# Substitutions in a minibinder against a STAS domain protein

The target is a STAS domain-containing protein from Streptomyces.

Target sequence: MPPARSAADPPRGATSRSPGSALRIHRPDGATVLELHGEIDIAAANRCLPEFDAATGTPGARVVVDLTHVTFFDCSGLRLLCRAHRRLLDLDGRLTVVCAQPLTLRVLRAARLMAVLRPVATLEQALAPATGPASGPPPAPSRTGAARGRP

Starting binder: MVDLDDVRIYRAELGGKSYLVQLRKSKRRAAVAPLDDLDDVIRVTDDEDSVIDFLRSLGFSVRFLDDEEIDRLSREDVTERAVVLVYRRRR

Modelled complex:
Amino acid sequence: MPPARSAADPPRGATSRSPGSALRIHRPDGATVLELHGEIDIAAANRCLPEFDAATGTPGARVVVDLTHVTFFDCSGLRLLCRAHRRLLDLDGRLTVVCAQPLTLRVLRAARLMAVLRPVATLEQALAPATGPASGPPPAPSRTGAARGRP
Amino acid sequence: MVDLDDVRIYRAELGGKSYLVQLRKSKRRAAVAPLDDLDDVIRVTDDEDSVIDFLRSLGFSVRFLDDEEIDRLSREDVTERAVVLVYRRRR
Repeated sequence: MPPARSAADPPRGATSRSPGSALRIHRPDGATVLELHGEIDIAAANRCLPEFDAATGTPGARVVVDLTHVTFFDCSGLRLLCRAHRRLLDLDGRLTVVCAQPLTLRVLRAARLMAVLRPVATLEQALAPATGPASGPPPAPSRTGAARGRP
Repeated sequence: MVDLDDVRIYRAELGGKSYLVQLRKSKRRAAVAPLDDLDDVIRVTDDEDSVIDFLRSLGFSVRFLDDEEIDRLSREDVTERAVVLVYRRRR
């Protein structure tokens, strides 16, 4: 059995830089979870790109990009998502995006990526068995989706 | 913690080219991304009015996207066109 890397493990390949952004990586149930923290601007996206490329370069890979802890996401972060999506499609893999943050969802909507990326509200949803890879509308987030959209 | 009111999103168009422009008022920062090729992001800093005026001076039609317009765009963007834009650099 591989060593338990649950709550206290230092992430492999993760940056130790804490001001502004961080990337944490863990591998539950055969999926690779790329967990972003903080503010994702062009510098943060560039720092994350090598780990995104490493995770999305394996045939059949299941990759989850978890944006739950992102506090700001500008359109430079779209590159990470779109590149990961394309690379996994080319290799018969699967990308799932976890996002319930209203500000980040606005960027995805404005970029017309909701139908492409179909984000789910929680990591638990992302790790659940899929019912159909590219069919049907995205699931409606129950509680987290209801809190968004107050101008 | 970033407030929803701190961020403005615009769509800039000229000819067949479209860009997403995102302004962050509290930081006086702008990010510009081509919607035709999301691997190519242009970051523009400084005054948000300067970015919009600059794009208009180049001939872009620039419009603010409020929440209703963003919701409309999201519903319209269920097509193969969004998938094609994601793949354009590889074809």

Every structure and binding outcome here comes from computation rather than experiment.

## Asp77Glu

Problem: Will Asp77Glu let the binder engage the target more strongly?

Solution: No, it is predicted to bind about as strongly as its parent, the starting design. Binder loop residue Asp77 rests against target Arg112. Glutamate, one carbon longer, hydrogen-bonds to that arginine's backbone instead, with no evident benefit. The parent stays.

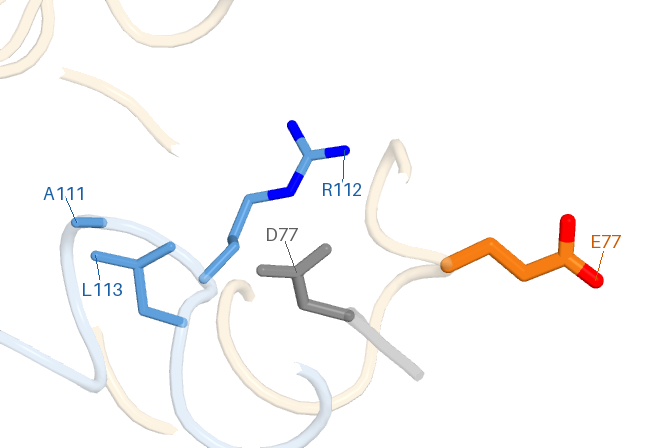
Asp77Glu beside target Ala111, Arg112 and Leu113, with the old side chain gray, the new one orange and target residues blue. Each close-up shows one of several predicted models, with close polar atoms joined by dashes; the text counts only contacts that most of the models share.

## Arg24Phe + Leu65Tyr

Problem: Does Arg24Phe + Leu65Tyr undermine what the parent already does well?

Solution: Yes, predicted binding falls sharply. Arg24, on the binder's second strand, forms a salt bridge with target Glu39 and lies against target Phe72, while binder Leu65 only grazes the target. Phenylalanine cannot keep that bridge, a plausible cause, though the mutant cannot be placed reliably and either substitution could contribute.

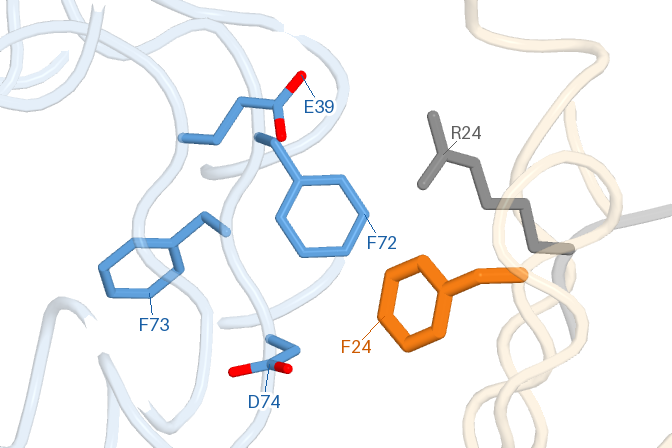
Arg24Phe near target Glu39 and Phe72.

## Leu4Glu + Arg81Phe

Problem: Does Leu4Glu + Arg81Phe weaken or strengthen the association?

Solution: It weakens the predicted association, leaving the binding geometry uncertain. In the parent, loop residue Leu4 touches target Leu103, and helical Arg81 sits near the similarly charged target Arg112. Putting a charge beside a hydrophobic residue may cost more than relieving the repulsion gains.

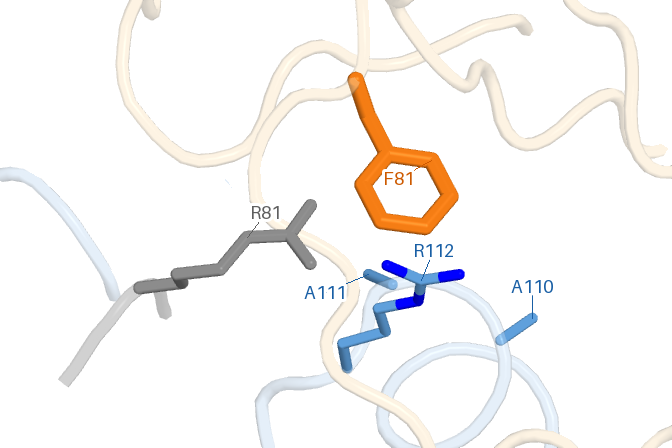
Arg81Phe, overlaid on the parent's pose, near target Ala110, Ala111 and Arg112.

## Arg43Leu + Asp67Val

Problem: For binding, is Arg43Leu + Asp67Val an upgrade or a downgrade?

Solution: A large predicted downgrade, with no dependable model of the complex. Binder Arg43, on the fourth strand, has no consistent partner in the parent, whereas Asp67, on the second helix, pairs with target Arg106. Losing that salt bridge is the likelier explanation, although neither substitution is tested alone.

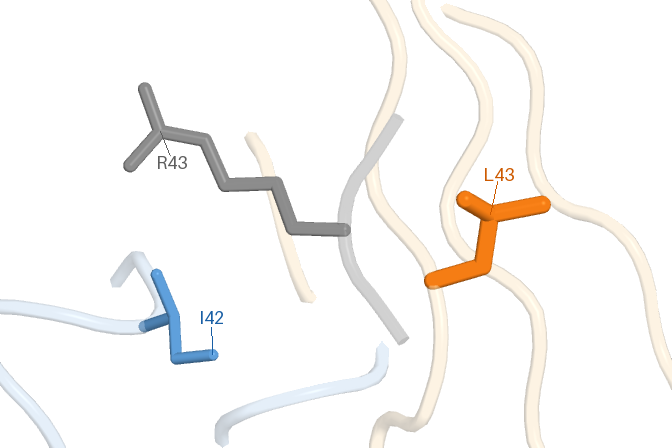
Arg43Leu, overlaid on the parent's pose, near target Ile42.

## Leu20Tyr + Leu65Ile

Problem: Will Leu20Tyr + Leu65Ile give the binder a stronger hold?

Solution: No, the expected hold is far weaker. Leu20, on the binder's second strand, meets target Ala110, and binder loop residue Leu65 brushes target Arg106 and Ala110. Tyrosine may be too bulky or polar so near the target helix, but the new contacts are unresolved and Leu65Ile may share the blame.

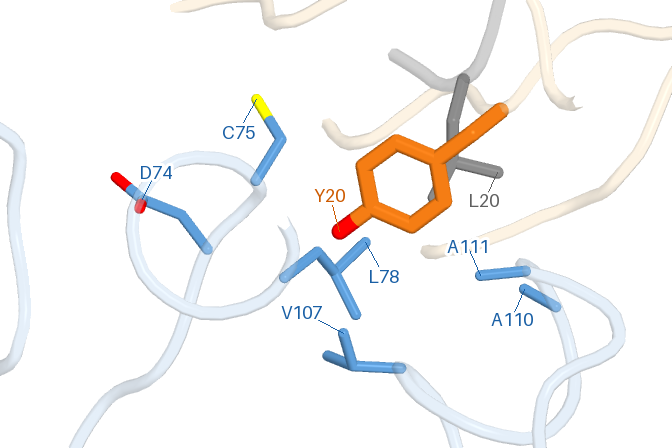
Leu20Tyr among target Cys75, Leu78, Val107 and Ala110.

## Arg24Lys

Problem: Does Arg24Lys undermine the parent's grip?

Solution: Yes, severely in the prediction, which settles on no trustworthy arrangement. Lysine keeps the positive charge, so charge alone seems insufficient. Arginine's longer reach and flat guanidinium group probably let it pair with target Glu39 while lying against target Phe72.

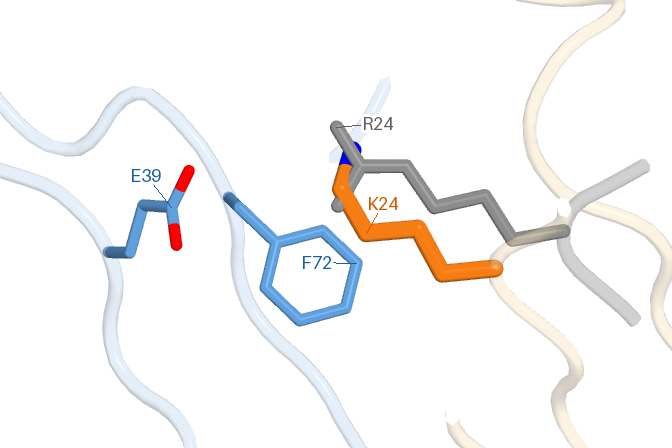
Arg24Lys beside target Glu39 and Phe72.

## Leu20Lys + Arg90Met

Problem: Does Leu20Lys + Arg90Met loosen or tighten the association?

Solution: It greatly loosens the modelled association, and the new contacts cannot be assigned. Lysine brings a charge to the nonpolar contact with target Ala110. Near the binder's end, methionine cannot keep Arg90's salt bridge to target Asp90, though it removes a like charge beside target Arg86. Either substitution could be responsible.

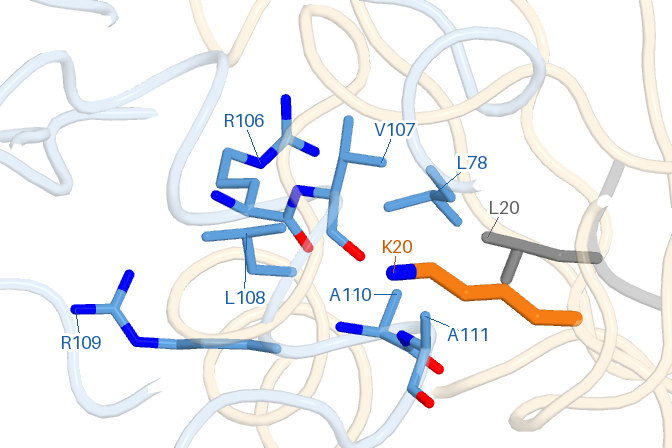
Leu20Lys, overlaid on the parent's pose, near target Leu78, Val107 and Ala110.

## Ile9Leu + Ala31Thr

Problem: Is Ile9Leu + Ala31Thr an upgrade or a downgrade?

Solution: An upgrade in predicted binding. On the binder's first strand, Ile9 touches target Arg106, Val107 and Ala110, while leucine keeps only Arg106. On the third strand, the larger threonine retains Ala31's contact with target Asp74 and adds Cys75. Binder Leu20 and Val41 now also reach Cys75, and binder Ile70 reaches Arg106. Closer packing around the cysteine may explain the gain, but neither substitution can be credited alone. This mutant becomes the parent.

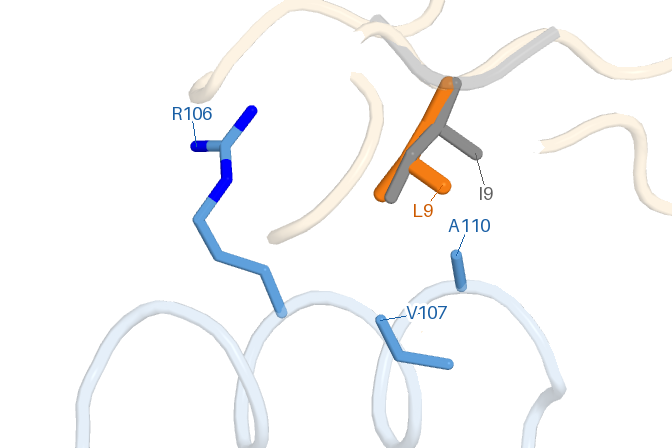
Ile9Leu beside target Arg106, Val107 and Ala110.

## Arg24Pro + Arg43Tyr

Problem: Will Arg24Pro + Arg43Tyr let the binder engage more strongly?

Solution: No, far less strongly by prediction, with no reliable docking. Proline gives up the salt bridge to target Glu39 and, lacking a backbone amide hydrogen, may disturb the strand. Binder Arg43 touches target Ile42 in this parent, so tyrosine could also matter.

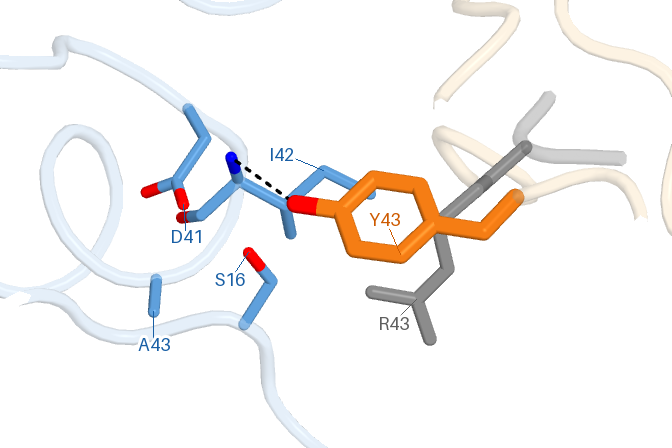
Arg43Tyr near target Asp41, Ile42 and Ala43.

## Arg88Gly

Problem: Does Arg88Gly undermine what the parent does well?

Solution: No, its predicted binding keeps pace. Neither arginine nor glycine at this loop position holds a lasting contact with the target. Binder Leu38 loses touch with target Leu78 at no apparent cost, and the parent is retained.

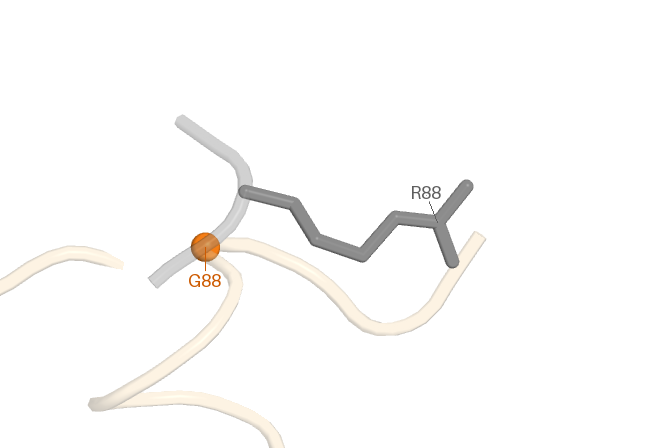
Arg88Gly, with no target residue close enough to draw.

## Ile70Ser

Problem: Does Ile70Ser weaken or strengthen the association?

Solution: It weakens the computed association greatly. Ile70, on the binder's second helix, nestles against target Arg106 and Arg109, whose side chains offer nonpolar stems as well as charged tips. Small, polar serine probably cannot supply that packing, though the mutant's placement is uncertain.

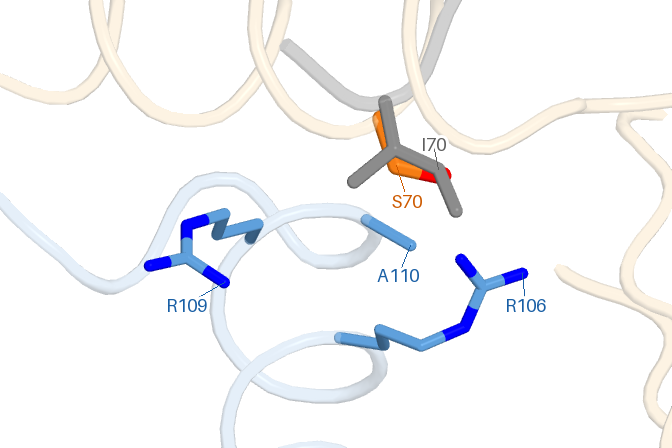
Ile70Ser, overlaid on the parent's pose, near target Arg106, Arg109 and Ala110.

## Leu38Phe + Leu73Val

Problem: Is Leu38Phe + Leu73Val a step up or down for binding?

Solution: A predicted step up. In a binder loop, phenylalanine keeps Leu38's contacts with target Leu78 and Cys82 and extends to Ala111. Helical position 73 only skims the target before and after, while binder Arg11 gains a hydrogen bond to the backbone of target Ala110. The ring may fill this hydrophobic patch better, although its effect is not isolated. Both substitutions are carried forward.

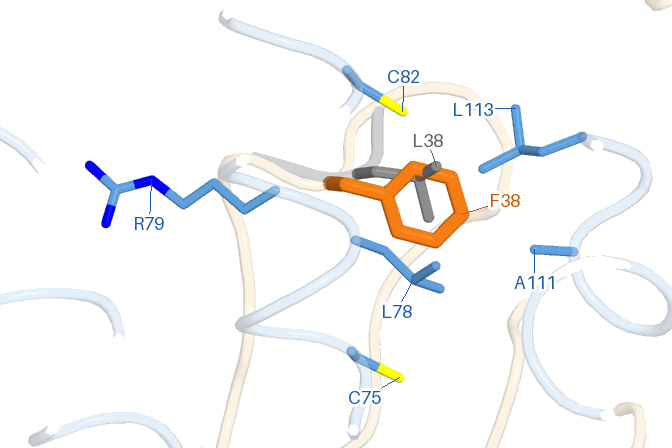
Leu38Phe among target Leu78, Cys82 and Ala111.

## Gln22Val

Problem: Will Gln22Val let the binder hold the target more strongly?

Solution: Yes, it is predicted to. On the second strand, valine preserves Gln22's packing against target Phe72 and Asp74 but surrenders a hydrogen bond to the backbone of target Phe73. Binder Val2 now meets target Thr71, and binder Leu9 meets target Val107. A compact residue well suited to strands may let the surfaces settle closer, outweighing the lost bond. This mutant is the new parent.

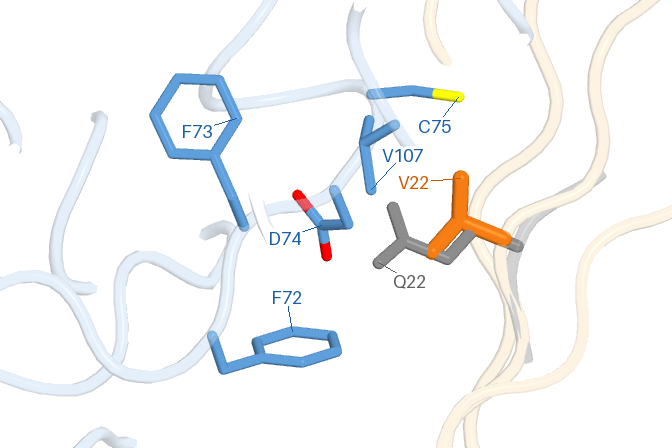
Gln22Val, with the old binder overlaid on the new pose, near target Phe72, Phe73 and Asp74.

## Ile42Asp + Tyr87Phe

Problem: Does Ile42Asp + Tyr87Phe undermine the parent's binding?

Solution: Yes, predicted binding declines. Binder position 42, on the fourth strand, makes no regular target contact either way, and helical Tyr87 loses only a glancing touch with target Leu89. The contacts do not explain the decline, and the parent stays.

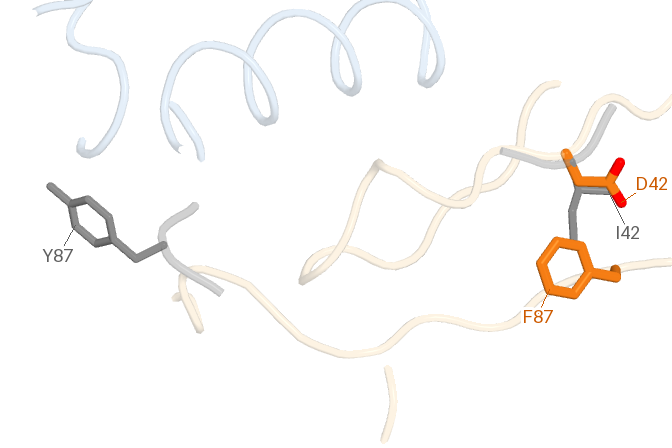
Ile42Asp + Tyr87Phe, with the old binder overlaid on the new pose and no target residue close enough to draw.

## Val2His

Problem: Does Val2His weaken or strengthen the association?

Solution: Neither, according to the prediction. Histidine gives up this loop position's contacts with target Thr71 and Leu103, and binder Asp77 loses a salt bridge to target Arg112. New contacts may compensate: binder Phe38 with target Leu113, and binder Val78 with target Arg112. The substitution is not kept.

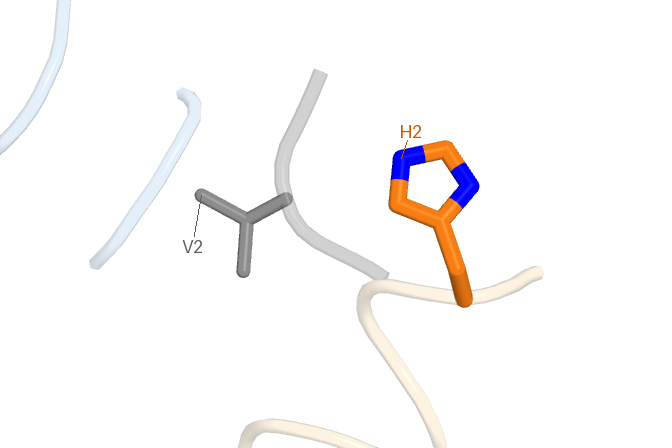
Val2His, with the old binder overlaid on the new pose and no target residue close enough to draw.

## What this target wants from a binder

The best design carries Ile9Leu + Gln22Val + Ala31Thr + Leu38Phe + Leu73Val. It is predicted to bind far better than the start, with a confidently modelled interface.

Final binder: MVDLDDVRLYRAELGGKSYLVVLRKSKRRATVAPLDDFDDVIRVTDDEDSVIDFLRSLGFSVRFLDDEEIDRVSREDVTERAVVLVYRRRR

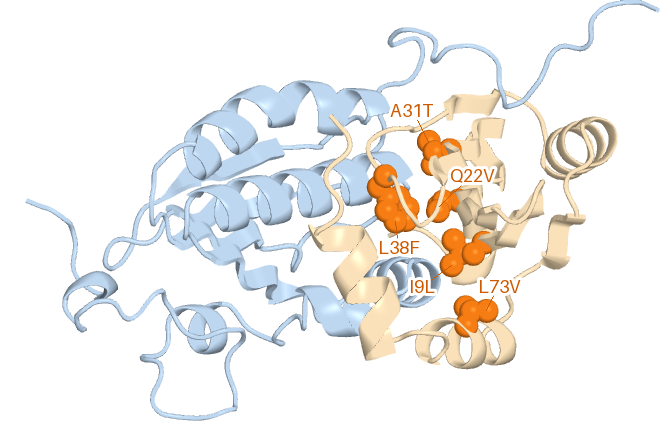
The final complex, with the target pale blue, the binder pale orange and the side chains that differ from the start as orange spheres.

The predictions favor close, largely nonpolar packing at the center: compact Val22 against target Phe72 and Asp74, Thr31 and Leu20 around target Cys75, Leu9 against target Arg106 and Val107, and aromatic Phe38 over target Leu78, Cys82 and Ala111. Of the retained substitutions, only Gln22Val is tested alone.

Around that center, they favor arginine at binder position 24, facing target Glu39, and a substantial hydrophobic side chain at position 70, beside target Arg109. Lysine at 24 and serine at 70 are the clearest things to avoid. Paired substitutions suggest, less firmly, keeping binder Asp67 opposite target Arg106, avoiding charge at binder positions 4 and 20, and avoiding tyrosine at 20.